# Nanobody replacements against a gamma-butyrobetaine hydroxylase-like domain

The target is a bacterial gamma-butyrobetaine hydroxylase-like N-terminal domain-containing protein.

Target sequence: MENHVSVVTDHPIVINTLRPTGIRQIGENVLGITWNDGHESRYPVKALREACECAVCIDEWSGEKRIEPGAIPEDVHPLEINPVGLYGIRIDWSDGHNSGIYTFPHIRSLCACLTCSGCK

Starting nanobody, numbered sequentially rather than by an antibody scheme: EVQLVESGGGVVQPGGSLRLSCAASGFTVGRNAMYWYRQAAGIERELIASILRNGITLYVDSVKGRFTISRDNSENTMYLQMNSLRAEDTGLYYCATRRSRRNPGDKVWGQGTLVTVSS

Folding the sequences together gives this model.
Amino acid sequence: MENHVSVVTDHPIVINTLRPTGIRQIGENVLGITWNDGHESRYPVKALREACECAVCIDEWSGEKRIEPGAIPEDVHPLEINPVGLYGIRIDWSDGHNSGIYTFPHIRSLCACLTCSGCK
Amino acid sequence: EVQLVESGGGVVQPGGSLRLSCAASGFTVGRNAMYWYRQAAGIERELIASILRNGITLYVDSVKGRFTISRDNSENTMYLQMNSLRAEDTGLYYCATRRSRRNPGDKVWGQGTLVTVSS
């Protein structure tokens, strides 16, 4: 039986379709994202780079990181932010890395605020 | 050689507007992320607006809704439209870019243009 989880009128099973409603600069090295549920999250840009899950950054067989966080420049920053379908973004980084897609659930899971940590 | 020249600063009353320009040479404005910074007396330069290679614009909260960053690739020039100016906006305004290098010392600055908001 295939499990398909969606929002329907007669069932409480819900896949939260989180989408950003805006992106902003909080400081030189911090991005803010506002979400369609009204939440605002903040991300040090280096932390976003460190959280990349593409095949260059993550061994797809073991799940272990291939790149230590210390190997990423302290001044790494976005050069482009590109939408990917309706489910994520791709960031082209100043260190040349551009192969990773950040899904909206993944980005939201990186928020360390008390509200987001309580919802996990 | 990469050079940036800011212009358009001046003295303006509170509530007024100014448009700053950043003329670039030695590189293509539309192919680089570019930035506006400001520096008030006694304070470190602060980033206030960015325009990314693909045209995405980002602002700090203190200027969002009042300032608009833009560029004209045919003129190789970036702009900052500043509306509803306040005394706190007084400072030296710099444009900047990075040479796509990972070294923090690779940032390129202009010489700055002074904006004074006073009654």

Every structure and binding effect described here is a computed prediction, not a laboratory measurement.

## Trial 1

What happens when the binder's CDR2 changes Leu52 to Val and Asn54 to Ser?

Prediction: The variant is expected to be a much weaker binder than the starting nanobody, which remains the working design. Leu52 rests against target Leu79, Glu80 and Ile81, while Asn54 touches Glu80 and hydrogen-bonds to Asn82 and the Ile81 backbone. The variant has no reliable pose. The shorter side chains may fail to reach this target strand, though their effects cannot be separated.

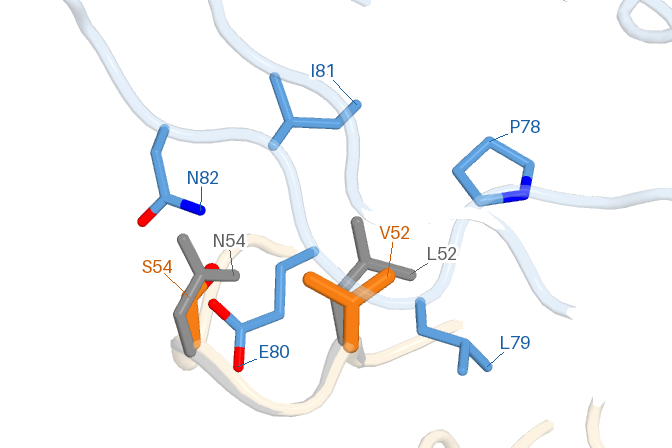
Leu52 to Val and Asn54 to Ser are overlaid on the earlier pose near target Pro78 through Asn82, with old side chains gray, new ones orange and target residues blue. Each close-up shows one of several predicted models, with close polar atoms joined by dashes; the text goes by what most predictions agree on, which may be fewer bonds.

## Trial 2

What follows from changing Arg98 to Tyr and Asn103 to Gln in the binder's CDR3?

Prediction: This version is expected to be a stronger binder and becomes the working design. Arg98 forms a salt bridge with target Glu28 and both touches and hydrogen-bonds to His77. Tyr98 keeps only the packing against His77, a ring that may suit an aromatic neighbor. Gln103 grazes target Asp75, whereas Asn103 has no consistent partner. Binder Ser50 also loses its hydrogen bond to target Gln25, so the contacts do not readily explain the gain, and this trial credits neither replacement alone.

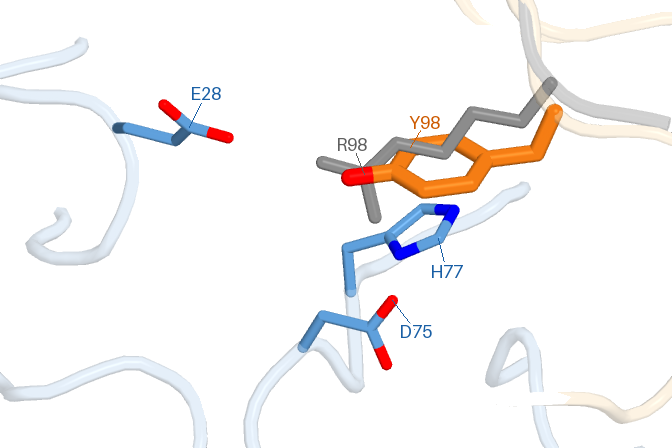
Arg98 to Tyr is shown with target Glu28, Asp75 and His77.

## Trial 3

How does the binder fare with Tyr98 to Gln and Arg102 to His, both in CDR3?

Prediction: It is expected to be a far weaker binder, and neither replacement is kept. Tyr98 lies against target His77, while Arg102 has no lasting contact. The variant cannot be placed with confidence. Losing the aromatic ring is a plausible cause, but His102 may contribute.

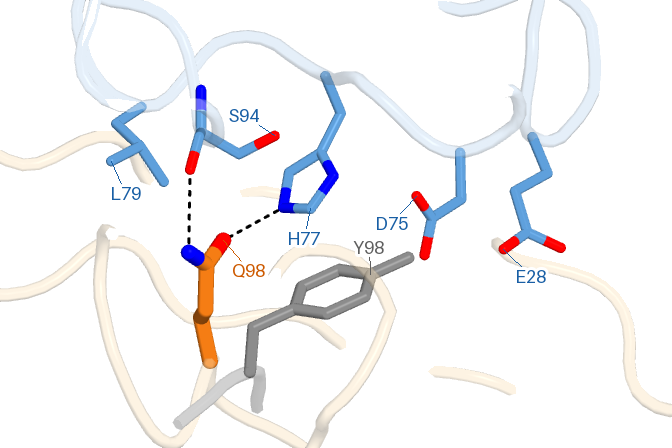
Tyr98 to Gln appears among target Glu28, Asp75, His77, Leu79 and Ser94.

## Trial 4

What does Leu58 to Gln do in the binder's CDR2?

Prediction: A much weaker binder is expected, so Leu58 stays. Leucine makes a nonpolar contact with target Ile23, and no dependable pose emerges with glutamine. A polar amide probably substitutes poorly for leucine's hydrophobic fit.

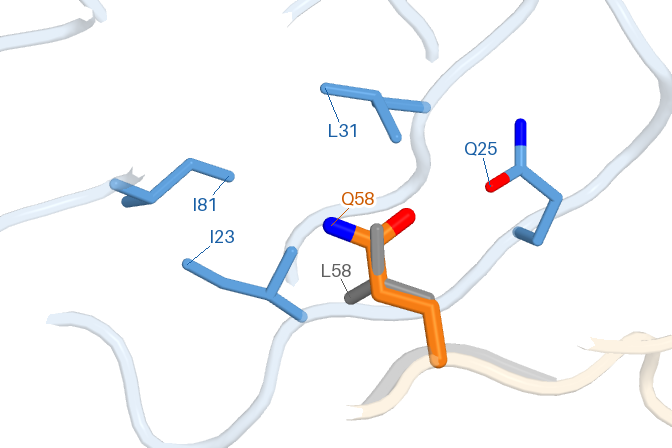
Leu58 to Gln is overlaid on the earlier pose beside target Ile23, Gln25, Leu31 and Ile81.

## Trial 5

What about Leu58 to Ser at the same binder position?

Prediction: This variant is also expected to be a far weaker binder and is set aside. Its placement on the target is uncertain. Small, polar serine likely cannot supply the surface that leucine presents to target Ile23.

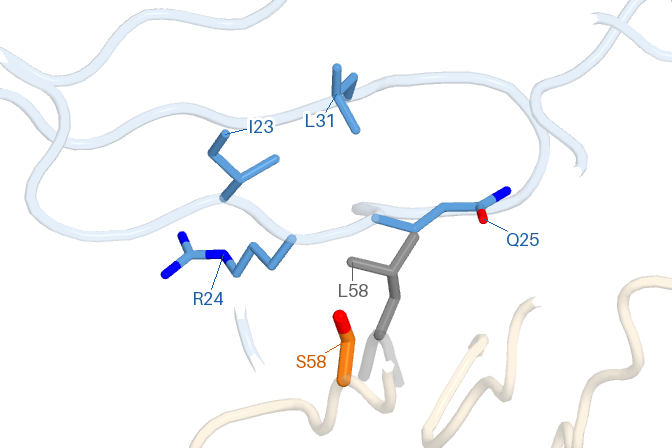
Leu58 to Ser is drawn with target Ile23, Arg24, Gln25 and Leu31.

## Trial 6

What is the effect of Ser50 to Glu in the binder's CDR2?

Prediction: The result is expected to be a much weaker binder, leaving the working design unchanged. Ser50 only brushes target Gln25, and the glutamate variant finds no convincing pose. A light contact need not mean spare room: a longer, charged side chain may crowd this spot or be buried without a partner.

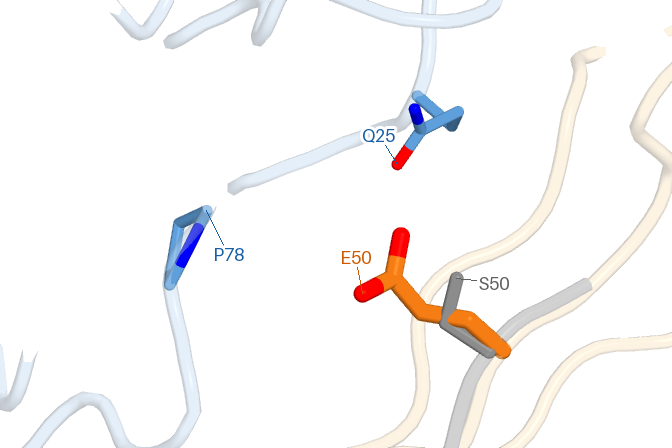
Ser50 to Glu is shown near target Gln25 and Pro78.

## Trial 7

How do Arg53 to Val and Asn54 to His affect the binder's CDR2?

Prediction: Together they are expected to make a far weaker binder, and both are dropped. Arg53 forms salt bridges with target Glu80 and Asp92, lies against Leu79 and Glu80, and shares a backbone hydrogen bond with Leu79. The variant lacks a trustworthy pose. Valine cannot pair with the acids, and histidine may not reproduce Asn54's hydrogen bonds to target Ile81 and Asn82. Either loss could matter.

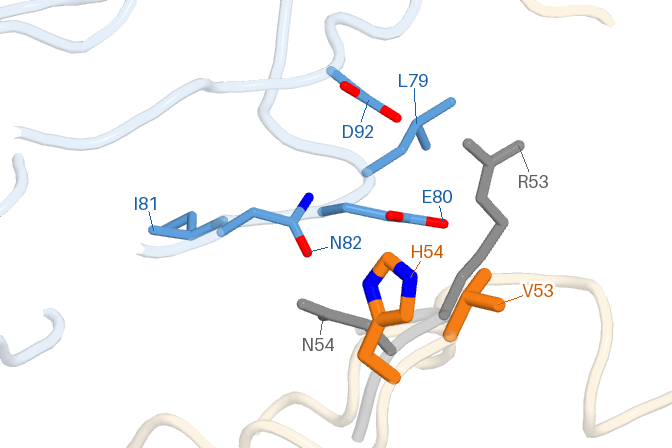
Arg53 to Val and Asn54 to His are overlaid on the earlier pose by target Leu79 through Asn82 and Asp92.

## Trial 8

What comes of Leu58 to Trp in the binder's CDR2?

Prediction: With tryptophan, the nanobody is expected to be a much weaker binder, so leucine is retained. No clear binding arrangement emerges. The large ring may not fit where leucine meets target Ile23, suggesting that hydrophobicity alone is insufficient.

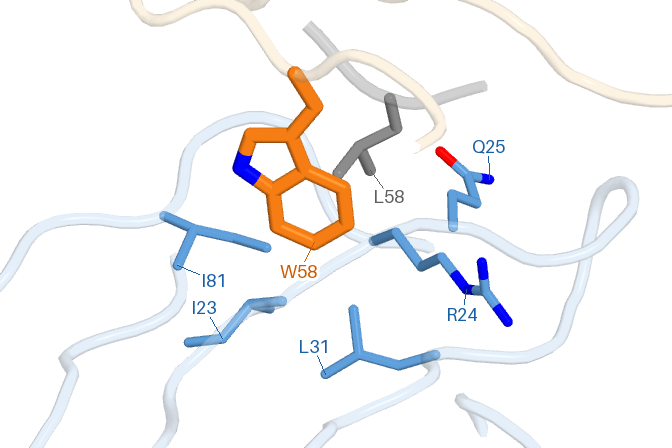
Leu58 to Trp appears with target Ile23, Arg24, Gln25, Leu31 and Ile81.

## Trial 9

What happens with Ile56 to Leu in the binder's CDR2 and Arg102 to Tyr in its CDR3?

Prediction: A stronger binder is expected, and both replacements enter the working design. Ile56 only skims target Ile81, whereas Leu56 settles against it. Tyr102 reaches target Gly96, where Arg102 has no stable contact. Leucine's different branching may improve the nonpolar fit, and glycine leaves backbone accessible to a flat ring. Either or both could account for the gain.

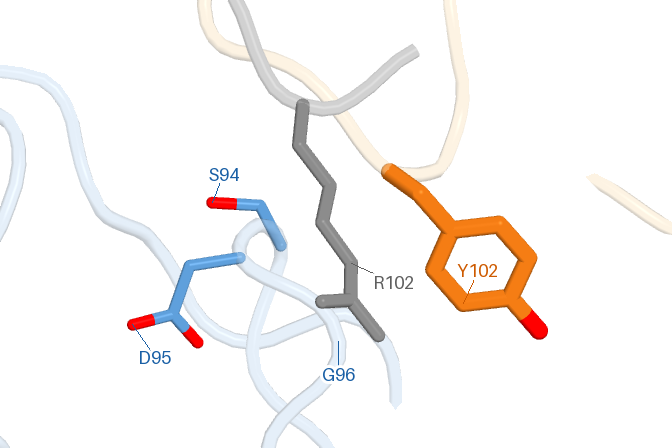
Arg102 to Tyr is shown beside target Ser94, Asp95 and Gly96.

## Trial 10

How does the binder respond to Tyr35 to Phe in CDR1 and Gly105 to Asp in CDR3?

Prediction: It is expected to be a far weaker binder, and the pair is discarded. Tyr35 lightly touches target His77 and Pro78, while Phe35 rests against His77. Gly105 grazes target Asp75, and Asp105 brings another negative charge close to that acid. Elsewhere, binder Ala33 gains contact with target Leu79 and binder Tyr98 with Leu79 and Ser94, while binder Arg53 loses its packing against Leu79. Charge repulsion is a plausible cause, but the lost hydroxyl and shifted packing cannot be excluded.

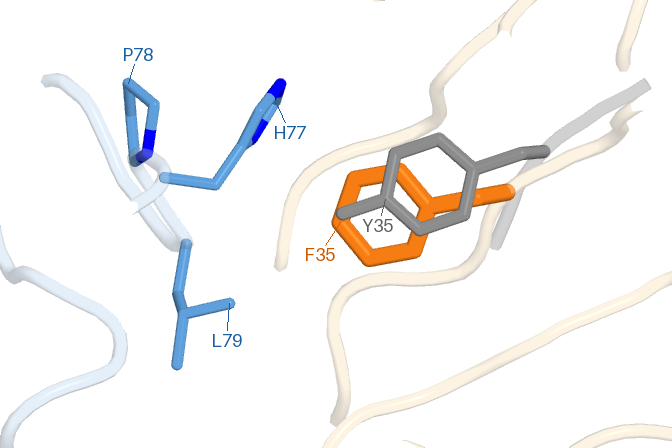
Tyr35 to Phe is drawn with target His77, Pro78 and Leu79.

## Trial 11

What does Leu58 to Val do in the binder's CDR2?

Prediction: The valine variant is expected to be a much weaker binder and is not kept. It has no reliable pose. Valine is nonpolar but may be too short to meet target Ile23 as leucine does. Alongside glutamine, serine and tryptophan, it suggests that both shape and chemistry matter here.

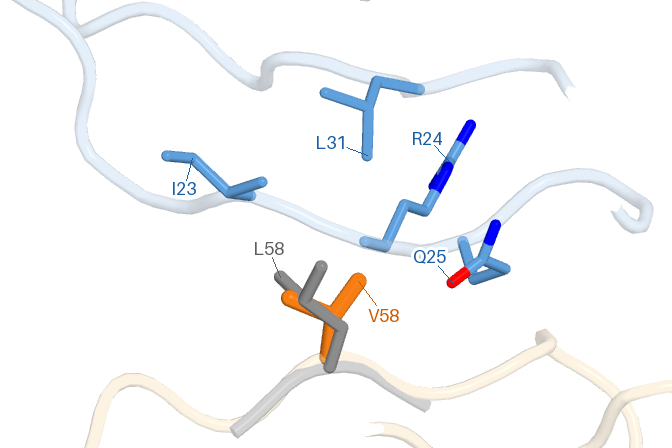
Leu58 to Val is shown near target Ile23, Arg24, Gln25 and Leu31.

## Trial 12

What follows from Asn54 to Tyr in the binder's CDR2?

Prediction: A far weaker binder is expected, so Asn54 remains. The variant cannot be positioned confidently. Asparagine's compact amide hydrogen-bonds to target Asn82 and the Ile81 backbone, a geometry that tyrosine probably cannot match. The earlier serine and histidine variants fit this reading, and here the position is tested alone.

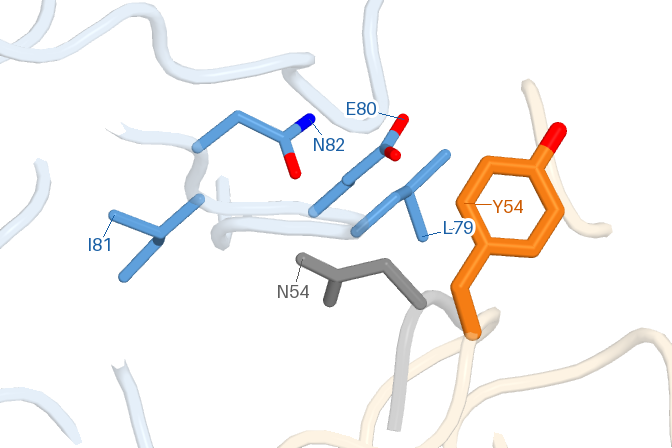
Asn54 to Tyr appears beside target Leu79, Glu80, Ile81 and Asn82.

## Trial 13

What is the effect of Ala33 to Lys in the binder's CDR1 with Pro104 to Glu in its CDR3?

Prediction: The combination is expected to be a much weaker binder, and the working design stands. Ala33 has no persistent target contact, while Pro104 sits against target Pro73. The variant's pose is unresolved. Lysine may crowd the interface, or glutamate may loosen the loop and add charge near target acids.

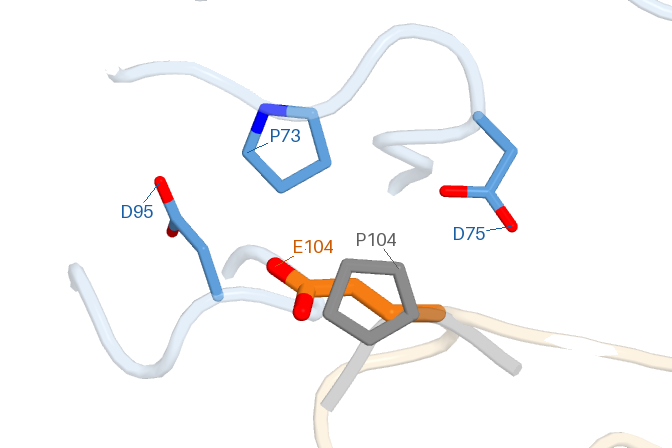
Pro104 to Glu is overlaid on the earlier pose near target Pro73, Asp75 and Asp95.

## Trial 14

How does Arg101 to Asp in CDR3 affect the binder?

Prediction: The variant is expected to be a stronger binder, and Asp101 is carried forward. Arg101 makes only glancing contact with target Leu79 and Ser94, and Asp101 has no consistent partner. The contacts do not explain the improvement.

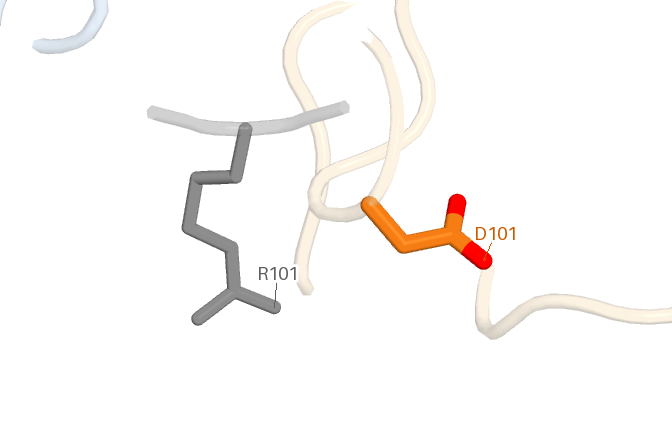
Arg101 to Asp is shown with the old binder overlaid on the new pose and no target residue close enough to draw.

## Trial 15

What comes of Asn32 to Lys in the binder's CDR1?

Prediction: With Lys32, the nanobody is expected to be a stronger binder and becomes the working design. Neither side chain steadily touches the target. Elsewhere, binder Asp101 and Tyr102 gain packing against target Leu79, and Tyr102 recovers the Gly96 contact seen in trial 9. The benefit may therefore be indirect, through the positioning of CDR3.

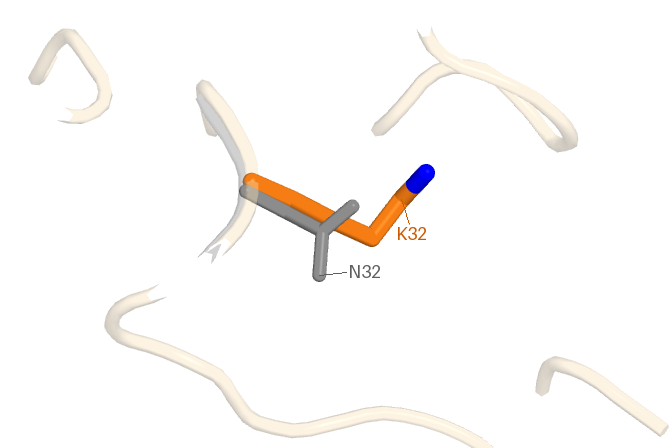
Asn32 to Lys is shown with no target residue near enough to draw.

## Trial 16

What happens with Tyr98 to Arg, the starting residue at this position in the binder's CDR3?

Prediction: The result is expected to be a much weaker binder, so Tyr98 stays. Both side chains lie against target His77. Arginine adds a hydrogen bond to it but does not recover its original salt bridge with target Glu28. This isolates a preference for tyrosine in the working design, perhaps because an aromatic ring suits the site better than an unpaired charge.

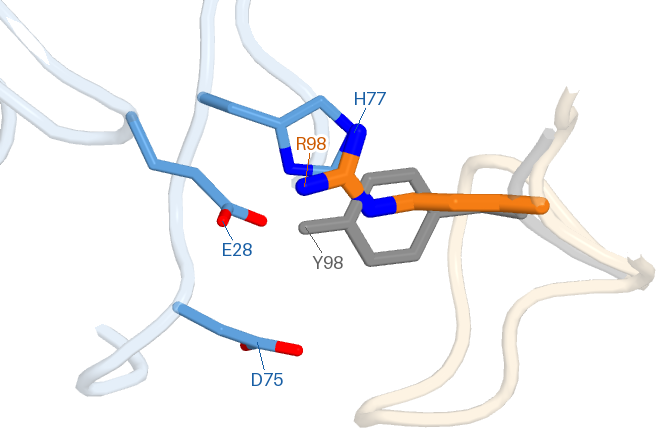
Tyr98 to Arg is drawn with target Glu28, Asp75 and His77.

## Which design comes out best?

The working design from trial 15 is expected to be a far stronger binder than the starting nanobody, with moderate confidence in its modelled interface. It carries Asn32 to Lys, Ile56 to Leu, Arg98 to Tyr, Arg101 to Asp, Arg102 to Tyr and Asn103 to Gln.

Final sequence: EVQLVESGGGVVQPGGSLRLSCAASGFTVGRKAMYWYRQAAGIERELIASILRNGLTLYVDSVKGRFTISRDNSENTMYLQMNSLRAEDTGLYYCATYRSDYQPGDKVWGQGTLVTVSS

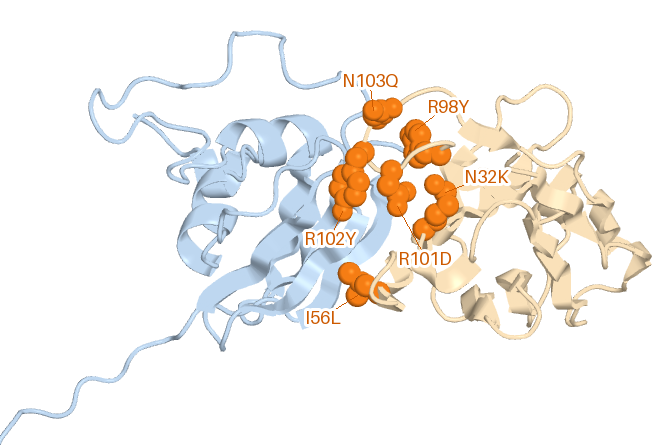
The whole final complex shows the target in pale blue and the binder in pale orange, with side chains that differ from the start as orange spheres.

## What does this target want from a binder?

The predictions favor a CDR2 closely fitted to the target's strands. Binder Leu52 and Leu56 supply nonpolar packing along target Leu79 to Ile81, positive Arg53 pairs with target Glu80 and Asp92, and the small amide of Asn54 bonds to target Ile81 and Asn82. Against target Ile23, binder Leu58 is preferred to every alternative tried.

The modelled interface also keeps binder Tyr37, Leu47 and Lys107 at target Glu28, and binder Asp61 paired with target Arg24. Target Gln25 meets binder Leu47, Ser50, Val60 and the Tyr59 backbone. Of these binder positions, only Ser50 is tested.

In CDR3, the predictions favor aromatic Tyr98 against target His77. The best design also places Tyr102 against target Leu79 and Gly96, although its contribution is not isolated. Binder Lys32 and Asp101 each help, possibly indirectly.

The predictions argue against glutamate at binder position 50, a bulky ring at 54, polar or differently sized residues at 58, and arginine at 98. Less directly, paired replacements caution against shortening binder Leu52, removing the charge of Arg53, or placing an acid beside target Asp75.